User: The target is a polymerase beta nucleotidyltransferase domain-containing protein from Carboxydocella.

Target sequence: MSKESIYSLEDIKNKLEPIFRKFGLKRAAVFGSYARKEASMSSDVDLLVLLDDTFELEKYLKFEAAVKRALKKNVDILEYRCINPVMRDDILKEAIEIYGNKRQENTPGNS

Starting nanobody, numbered sequentially along the chain: QVQLVESGGGLVQAGGSLRLSCAASRRNARLLIMAWFRQAPGKEREFVAKINIRDDSTTYGDSVKGRFTISRDKGKNTVYLQMDSLKPEDTAVYYCAALALRPKNGLLLLKSYWGQGTQVTVSS

Co-folded model of the target and the binder:
Amino acid sequence: MSKESIYSLEDIKNKLEPIFRKFGLKRAAVFGSYARKEASMSSDVDLLVLLDDTFELEKYLKFEAAVKRALKKNVDILEYRCINPVMRDDILKEAIEIYGNKRQENTPGNS
Amino acid sequence: QVQLVESGGGLVQAGGSLRLSCAASRRNARLLIMAWFRQAPGKEREFVAKINIRDDSTTYGDSVKGRFTISRDKGKNTVYLQMDSLKPEDTAVYYCAALALRPKNGLLLLKSYWGQGTQVTVSS
Repeated sequence: MSKESIYSLEDIKNKLEPIFRKFGLKRAAVFGSYARKEASMSSDVDLLVLLDDTFELEKYLKFEAAVKRALKKNVDILEYRCINPVMRDDILKEAIEIYGNKRQENTPGNS
Repeated sequence: QVQLVESGGGLVQAGGSLRLSCAASRRNARLLIMAWFRQAPGKEREFVAKINIRDDSTTYGDSVKGRFTISRDKGKNTVYLQMDSLKPEDTAVYYCAALALRPKNGLLLLKSYWGQGTQVTVSS
């Protein structure tokens, strides 16, 4: 139970995983102050998400609302394919994946 | 940042017409889509219409297609919803929404913005 809205990454993962599954996300990660373990009570949660081509306006708006409701905090949403190439390496280096194929970097038993 | 202000709501007889307006003011944001949603008491918010800001293409919810028309003022960030052949089922609070890209530290963040809503009541 969060007292002051400084979530652990595990808290964020547990709160958002049902939403990511419901909306069919491929991947999601946390970046920014939460990923750097520098978050304060007032910090936004910075999410990096991979949205597929099924995300039209209505689906996105419902997704955004669900995430904000679950975290009860401001959330900045960055889409993987919209990362500025200049900043891509820095963002991806700090990002901590919280959703996706849990062993996507290796798939020896599944493929 | 985007602020959205709706106007034009009111009470109208079934079969009548209303025109809603949504004025958008923005700073440091690029509008992608503007849209209308509605919410009747006890029901989920429902998509009504959207317009793509770059090409003016439009899409309508099934329950309003053929009766409602979304448009915008060229050169302004104002959209309109012309509502014709109104039915009691169209009674709802109508919300203007926008999806935009907001630059922050070299990143383009997806952000939604919502107005406060305007009441439309269609009497039978």

Model: The structures and effects on binding are computed estimates that no experiment has tested.

User: The first variant changes the nanobody's Arg54 to Asp, Asp56 to Gly and Ser57 to Thr, all CDR2 positions without steady target contact. Is it worth pursuing for binding?

Model: Yes, it is predicted to bind better and becomes the best design so far. The new residues make no steady contact either, so the interface doesn't explain the gain.

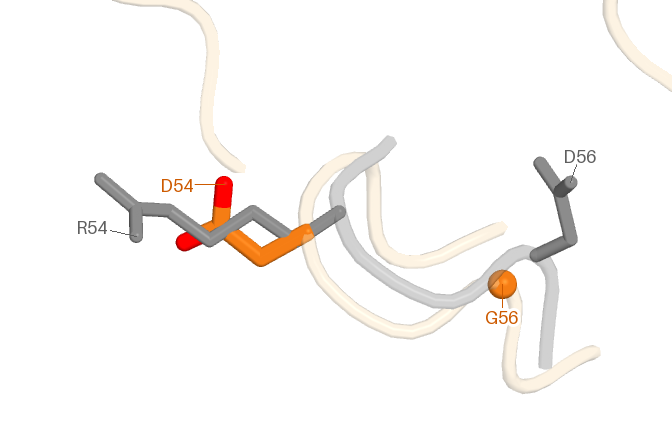
Arg54 to Asp and Asp56 to Gly, with old side chains gray and new ones orange; target residues, blue elsewhere, are too distant to appear. Here and below, any dashes link polar atoms that lie close in one sampled model; the text follows the consensus of the predictions, so the two can differ.

User: Rank Asn52 to Glu, Gly56 back to Asp, Arg102 to Gln and Pro103 to Leu against the best design so far. Only Arg102, in CDR3, has a steady contact, a salt bridge to target Asp76.

Model: The variant appears stronger in the predictions, so all four substitutions carry forward. The salt bridge goes, and none of the new residues holds a contact. The binder's Lys111 also no longer lies near target Lys68, and relieving that repulsion may help.

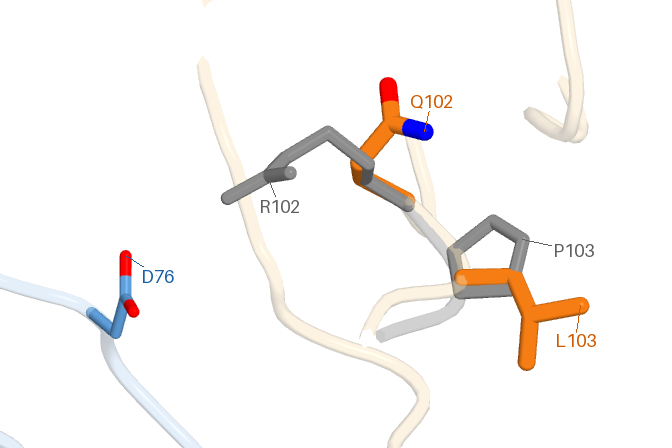
Arg102 to Gln and Pro103 to Leu, with target Asp76.

User: Does binding get worse or better with Gly106 to Ala and Leu110 to Gly in CDR3? Gly106 grazes target Asn84 and Met87. Leu110 packs against target Tyr60, and its backbone hydrogen-bonds to Tyr60 and Ile77.

Model: Much worse, most likely, and the model finds no reliable pose. Glycine at 110 removes the packing side chain and may loosen the bonded backbone, though Ala106 could also contribute.

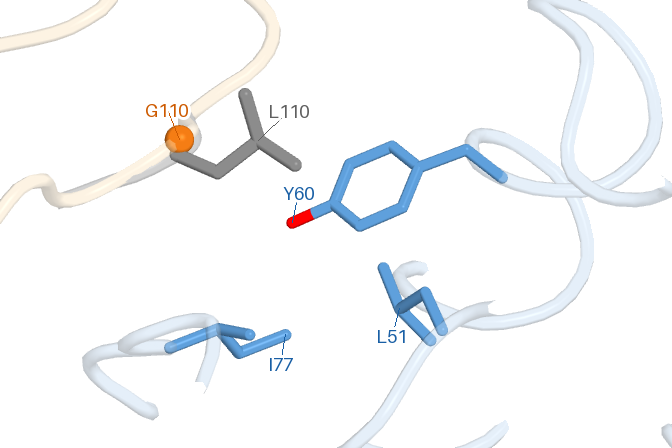
Leu110 to Gly, laid onto the earlier pose, with target Leu51, Tyr60 and Ile77.

User: Are Leu107 to Met, Leu109 to Val and Lys111 to Met worth pursuing together? Leu107 rests on target Phe31, Met87 and Ile91, and Leu109 on Asp76 and Leu78. Lys111 brushes target Tyr60 and Glu64.

Model: No, predicted binding is far worse, with no dependable placement. All three new residues are hydrophobic, so shape probably matters too: valine is shorter than leucine, and methionine more flexible.

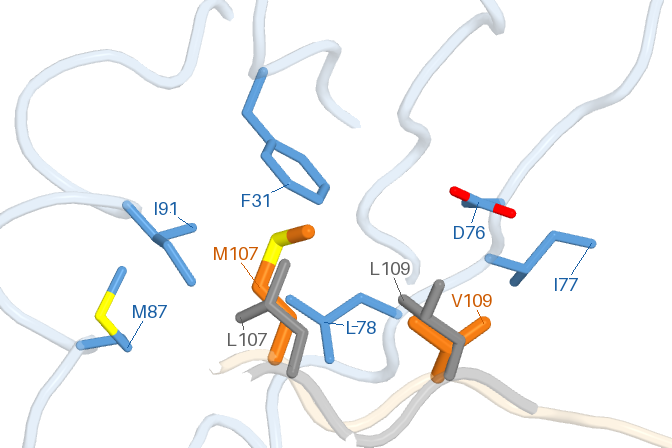
Leu107 to Met and Leu109 to Val, with target Phe31, Asp76, Ile77, Leu78, Met87 and Ile91.

User: How do Leu99 to Lys, Leu101 to Phe, Leu107 to Ile and Leu109 to Gly rank? Besides those two packing leucines, this replaces CDR3's Leu99, lying against target Leu57 and Tyr60, and Leu101, just reaching Cys82.

Model: The best design so far is predicted to bind much more strongly. The variant's position is uncertain. Putting a charge beside nonpolar surface at 99 and deleting the side chain at 109 are both plausible costs.

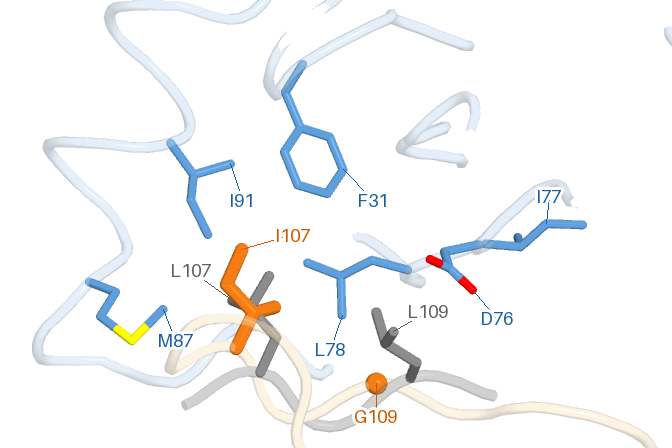
Leu107 to Ile and Leu109 to Gly, with target Phe31, Asp76, Ile77, Leu78, Met87 and Ile91.

User: Is binding worse or better with Leu99 to Arg, Leu108 to Val, Leu109 to Ile and Leu110 to Tyr? Leu108 only skims target Leu78 and Cys82, while the others pack around Leu57, Tyr60 and Leu78.

Model: Far worse, according to the model, which cannot place it confidently. Arginine again brings charge to a hydrophobic contact, and tyrosine may crowd target Tyr60, but their effects can't be separated.

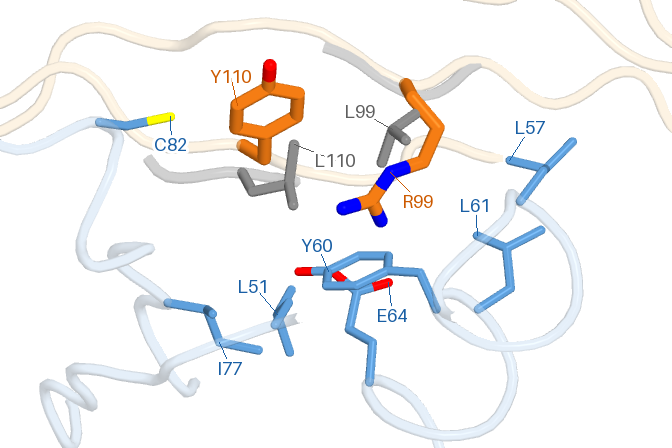
Leu110 to Tyr and Leu99 to Arg, laid onto the earlier pose, with target residues including Leu57, Tyr60 and Ile77.

User: Are Leu107 to Ala, Leu109 to Tyr and Leu110 to Ile worth pursuing? These leucines cover target Phe31, Leu78 and Tyr60, respectively, among other residues.

Model: No, the variant is expected to bind much worse. Tyr109 packs against target Phe31, Asp76, Ile77 and Leu78 and hydrogen-bonds to Asp46. Ile110 keeps the backbone bonds and Tyr60 contact, adding Glu79. Ala107, however, merely grazes Leu78. Losing leucine's hydrophobic packing there may outweigh the additions.

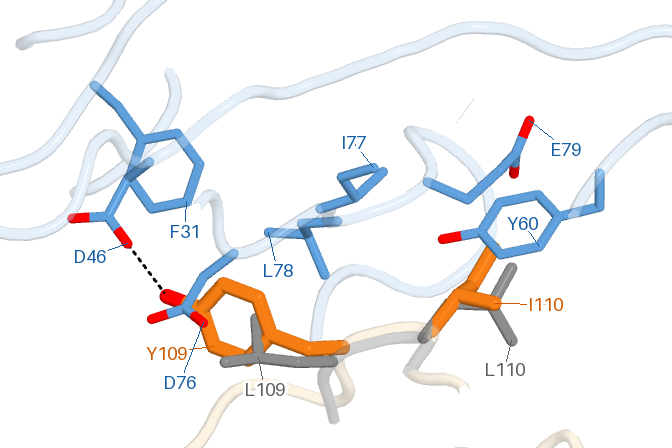
Leu110 to Ile and Leu109 to Tyr, with target residues including Phe31, Asp46, Tyr60 and Glu79.

User: Rank Leu99 to Phe, Leu109 to Met, Lys111 to Phe and Ser112 to Asn. Ser112 hydrogen-bonds to target Glu64 through both backbone and side chain; the others touch the region around Tyr60 and Leu78.

Model: The best design so far is computed to bind far more strongly. With no trustworthy pose, the cause is unclear, though the longer asparagine may miss serine's bonding geometry.

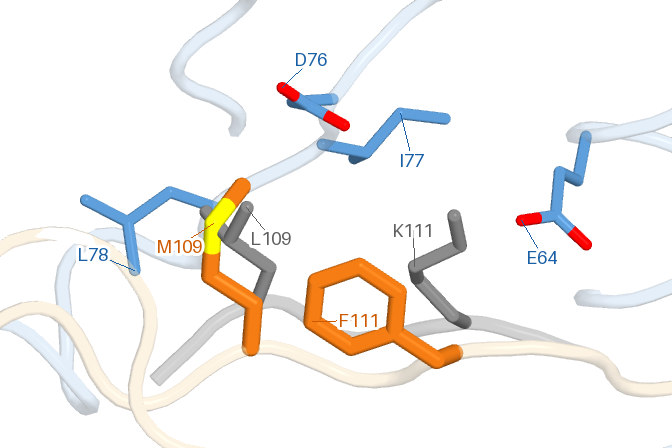
Leu109 to Met and Lys111 to Phe, with target Glu64, Asp76, Ile77 and Leu78.

User: Does binding get worse or better with Leu99 to Trp, Leu101 to Phe, Gly106 to Tyr and Ser112 to Arg? The originals meet target Leu57 and Tyr60, Cys82, Asn84 and Met87, and Glu64, respectively.

Model: Most likely much worse, and no convincing complex emerges. Arginine could in principle pair with target Glu64, but every substitution adds bulk, so crowding is a reasonable guess.

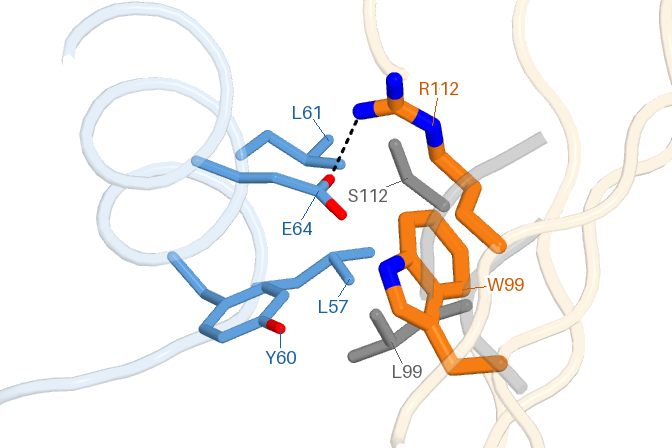
Ser112 to Arg and Leu99 to Trp, with target Leu57, Tyr60, Leu61 and Glu64.

User: Is Leu110 to Tyr with Ser112 to Phe worth pursuing? The old residues hold target Tyr60, Ile77 and Glu64.

Model: No, it is predicted to bind far worse, and its pose is unresolved. Phenylalanine has no hydroxyl to offer target Glu64, and two rings may not fit along this helix.

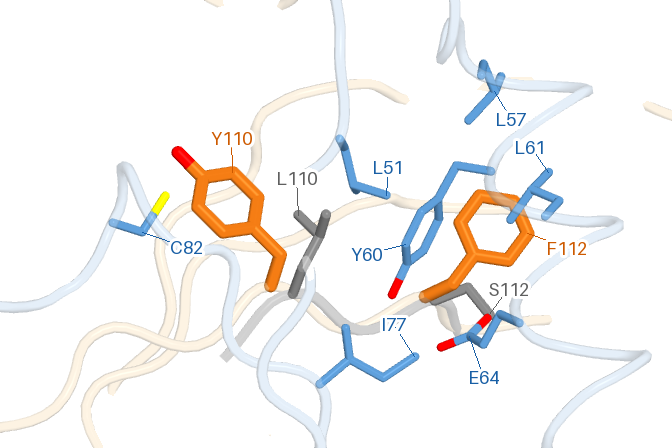
Leu110 to Tyr and Ser112 to Phe, laid onto the earlier pose, with target residues including Tyr60, Leu61 and Glu64.

User: How do Leu99 to Phe, Gly106 to Ile and Leu109 to Val rank? The originals lie by target Leu57 and Tyr60, Asn84 and Met87, and Asp76 and Leu78.

Model: The best design so far looks much stronger in the model, which cannot settle on a position for the variant. Valine may underfill site 109, or replacing Gly106 may disturb the loop's bend.

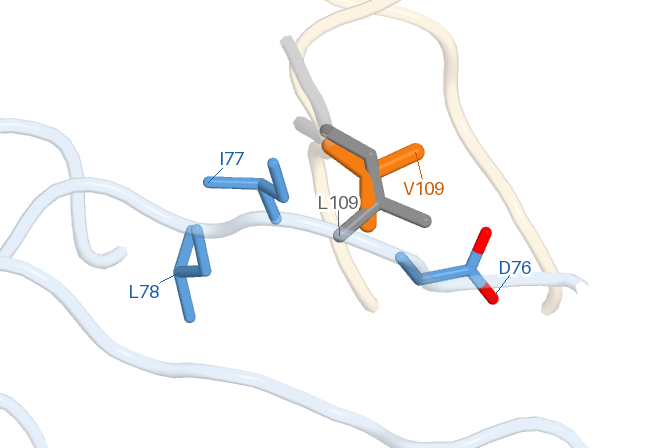
Leu109 to Val, with target Asp76, Ile77 and Leu78.

User: Is binding worse or better with Lys50 to Tyr, Leu108 to His and Ser112 to Thr? Lys50, in CDR2, leans on target Leu57, Leu108 skims Leu78 and Cys82, and Ser112 bonds to Glu64.

Model: Most likely neither, so the best design so far stays. Tyr50 still packs against target Leu57, and His108 remains peripheral, also brushing Asn84. Thr112 keeps a hydrogen bond to Glu64 and packs against Tyr60 and Leu61, but the backbone bonds from binder 112 to Glu64 and 110 to Tyr60 disappear. Gains and losses may cancel.

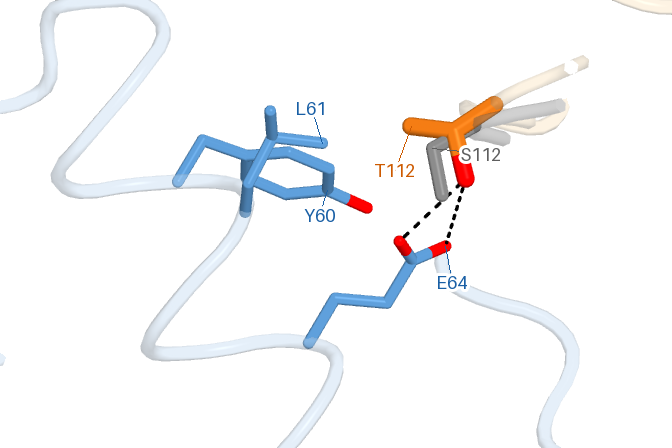
Ser112 to Thr, with target Tyr60, Leu61 and Glu64.

User: Are Leu99 to Tyr, Leu107 to Ile, Leu109 to Tyr and Lys111 to Glu worth pursuing? The leucines pack around target Leu57, Met87 and Leu78, and Lys111 grazes Tyr60 and Glu64.

Model: No, computed binding is much worse, without a credible pose. Glu111 may repel target Glu64, and reshaping three packing residues together could spoil the fit.

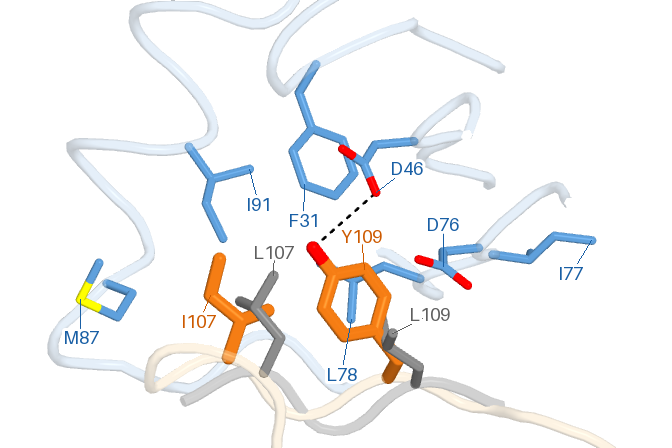
Leu107 to Ile and Leu109 to Tyr, with target residues including Phe31, Asp46, Leu78 and Met87.

User: Rank Leu99 to Val, Lys104 to Ser, Gly106 to Glu and Leu109 to Tyr. Lys104, in CDR3, forms salt bridges with target Asp44 and Asp76; the others sit by Leu57, Met87 and Leu78.

Model: The best design so far is predicted to bind far more strongly. Ser104 loses both salt bridges, Val99 only brushes target Leu57 and Leu61, and Glu106 stays marginal. Tyr109 again packs broadly, so the losses at 99 and 104 are the likelier causes.

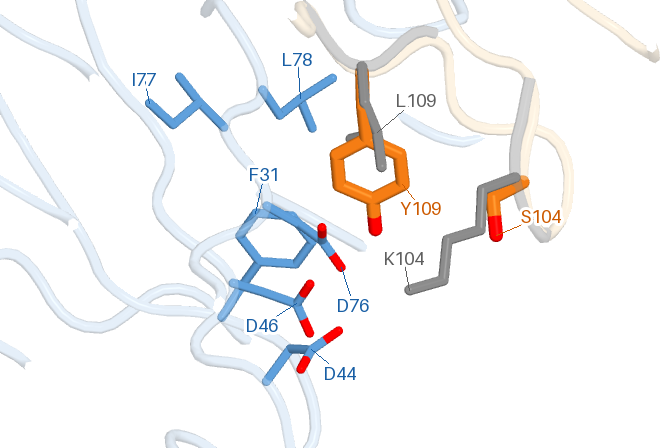
Leu109 to Tyr and Lys104 to Ser, with target residues including Phe31, Asp44, Asp76 and Leu78.

User: Does binding get worse or better with Ile33 to Gly, Leu99 to His, Gly106 to Ser and Leu107 to Phe? CDR1's Ile33 and Leu99 share target Leu57, while Gly106 and Leu107 lie by Met87.

Model: Much worse, most likely; the model gives no firm arrangement. Glycine and histidine probably leave target Leu57 poorly covered, and phenylalanine may not fit leucine's place at 107.

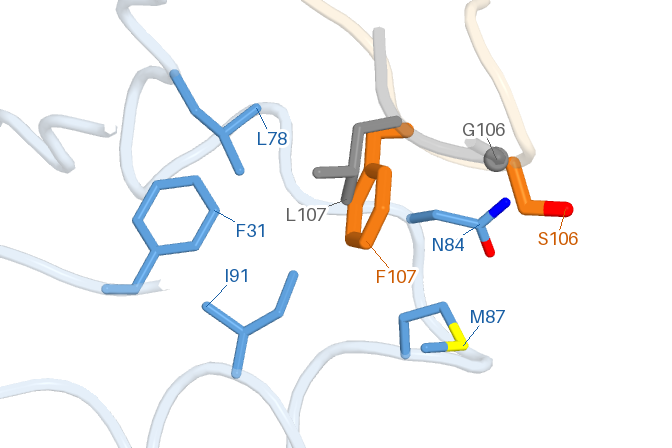
Leu107 to Phe and Gly106 to Ser, with target Phe31, Leu78, Asn84, Met87 and Ile91.

User: Is Leu108 to Asn with Leu109 to Phe worth pursuing? Leu108 skims target Leu78 and Cys82, and Leu109 packs against Asp76 and Leu78.

Model: Yes, it is predicted to bind better and becomes the best design so far. Asn108 stays peripheral, while Phe109 adds target Phe31 and Ile77 to leucine's contacts. The ring probably fills this site better, though Asn108 may contribute. Tyrosine packs similarly, but its variants also change Leu99 or Leu107, which may mask a benefit.

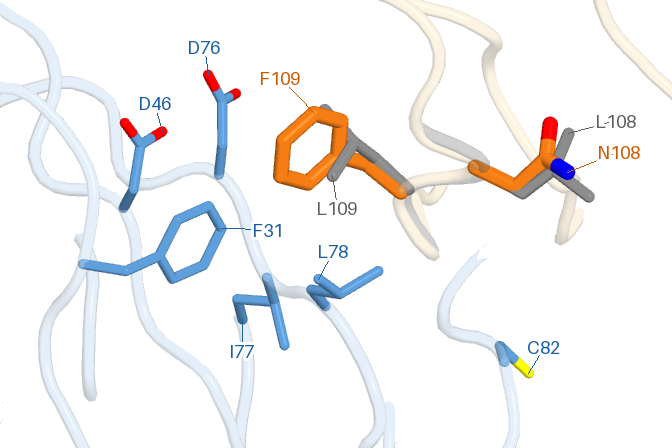
Leu109 to Phe and Leu108 to Asn, with target Phe31, Asp46, Asp76, Ile77, Leu78 and Cys82.

User: Which design is best overall, and what does this target want?

Model: That last variant, which has a confidently modelled interface and far better predicted binding than the start. It carries Asn52 to Glu, Arg54 to Asp, Ser57 to Thr, Arg102 to Gln, Pro103 to Leu, Leu108 to Asn and Leu109 to Phe.

Final sequence: QVQLVESGGGLVQAGGSLRLSCAASRRNARLLIMAWFRQAPGKEREFVAKIEIDDDTTTYGDSVKGRFTISRDKGKNTVYLQMDSLKPEDTAVYYCAALALQLKNGLNFLKSYWGQGTQVTVSS

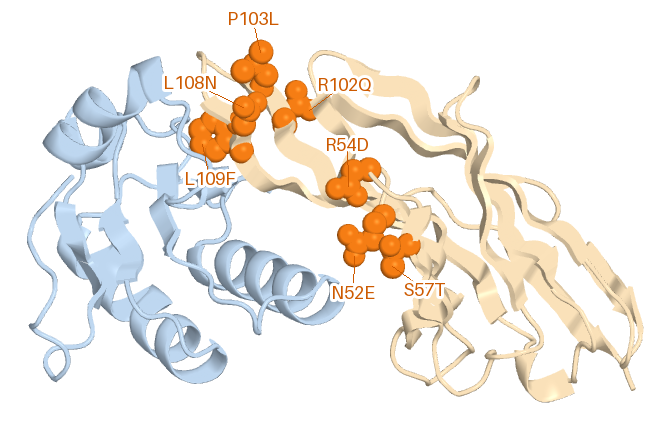
The final complex, target pale blue and binder pale orange, with side chains that differ from the start as orange spheres.

The predictions favor hydrophobic cover for the target helix bearing Leu57, Tyr60 and Leu61, supplied by the binder's Ile33, Leu99 and Leu110 and framework Phe37 and Trp114. Binder Phe47 and Lys50 add packing against target Glu58 and Leu57, respectively. Around target Phe31 and Leu78, they favor leucine at 107, which also reaches Met87 and Ile91, and phenylalanine at 109.

The favored polar contacts are Lys104's positive charge beside target Asp44 and Asp76, a small hydroxyl residue at 112 for Glu64, and backbone bonds from 110 to Tyr60 and Ile77. Position 108 accepts polar residues.

The predictions argue against shrinking the packing residues, putting bulk at 112, or replacing Leu99, Gly106, Leu107 or Leu110. Those substitutions always come in groups, so each position's individual cost remains uncertain.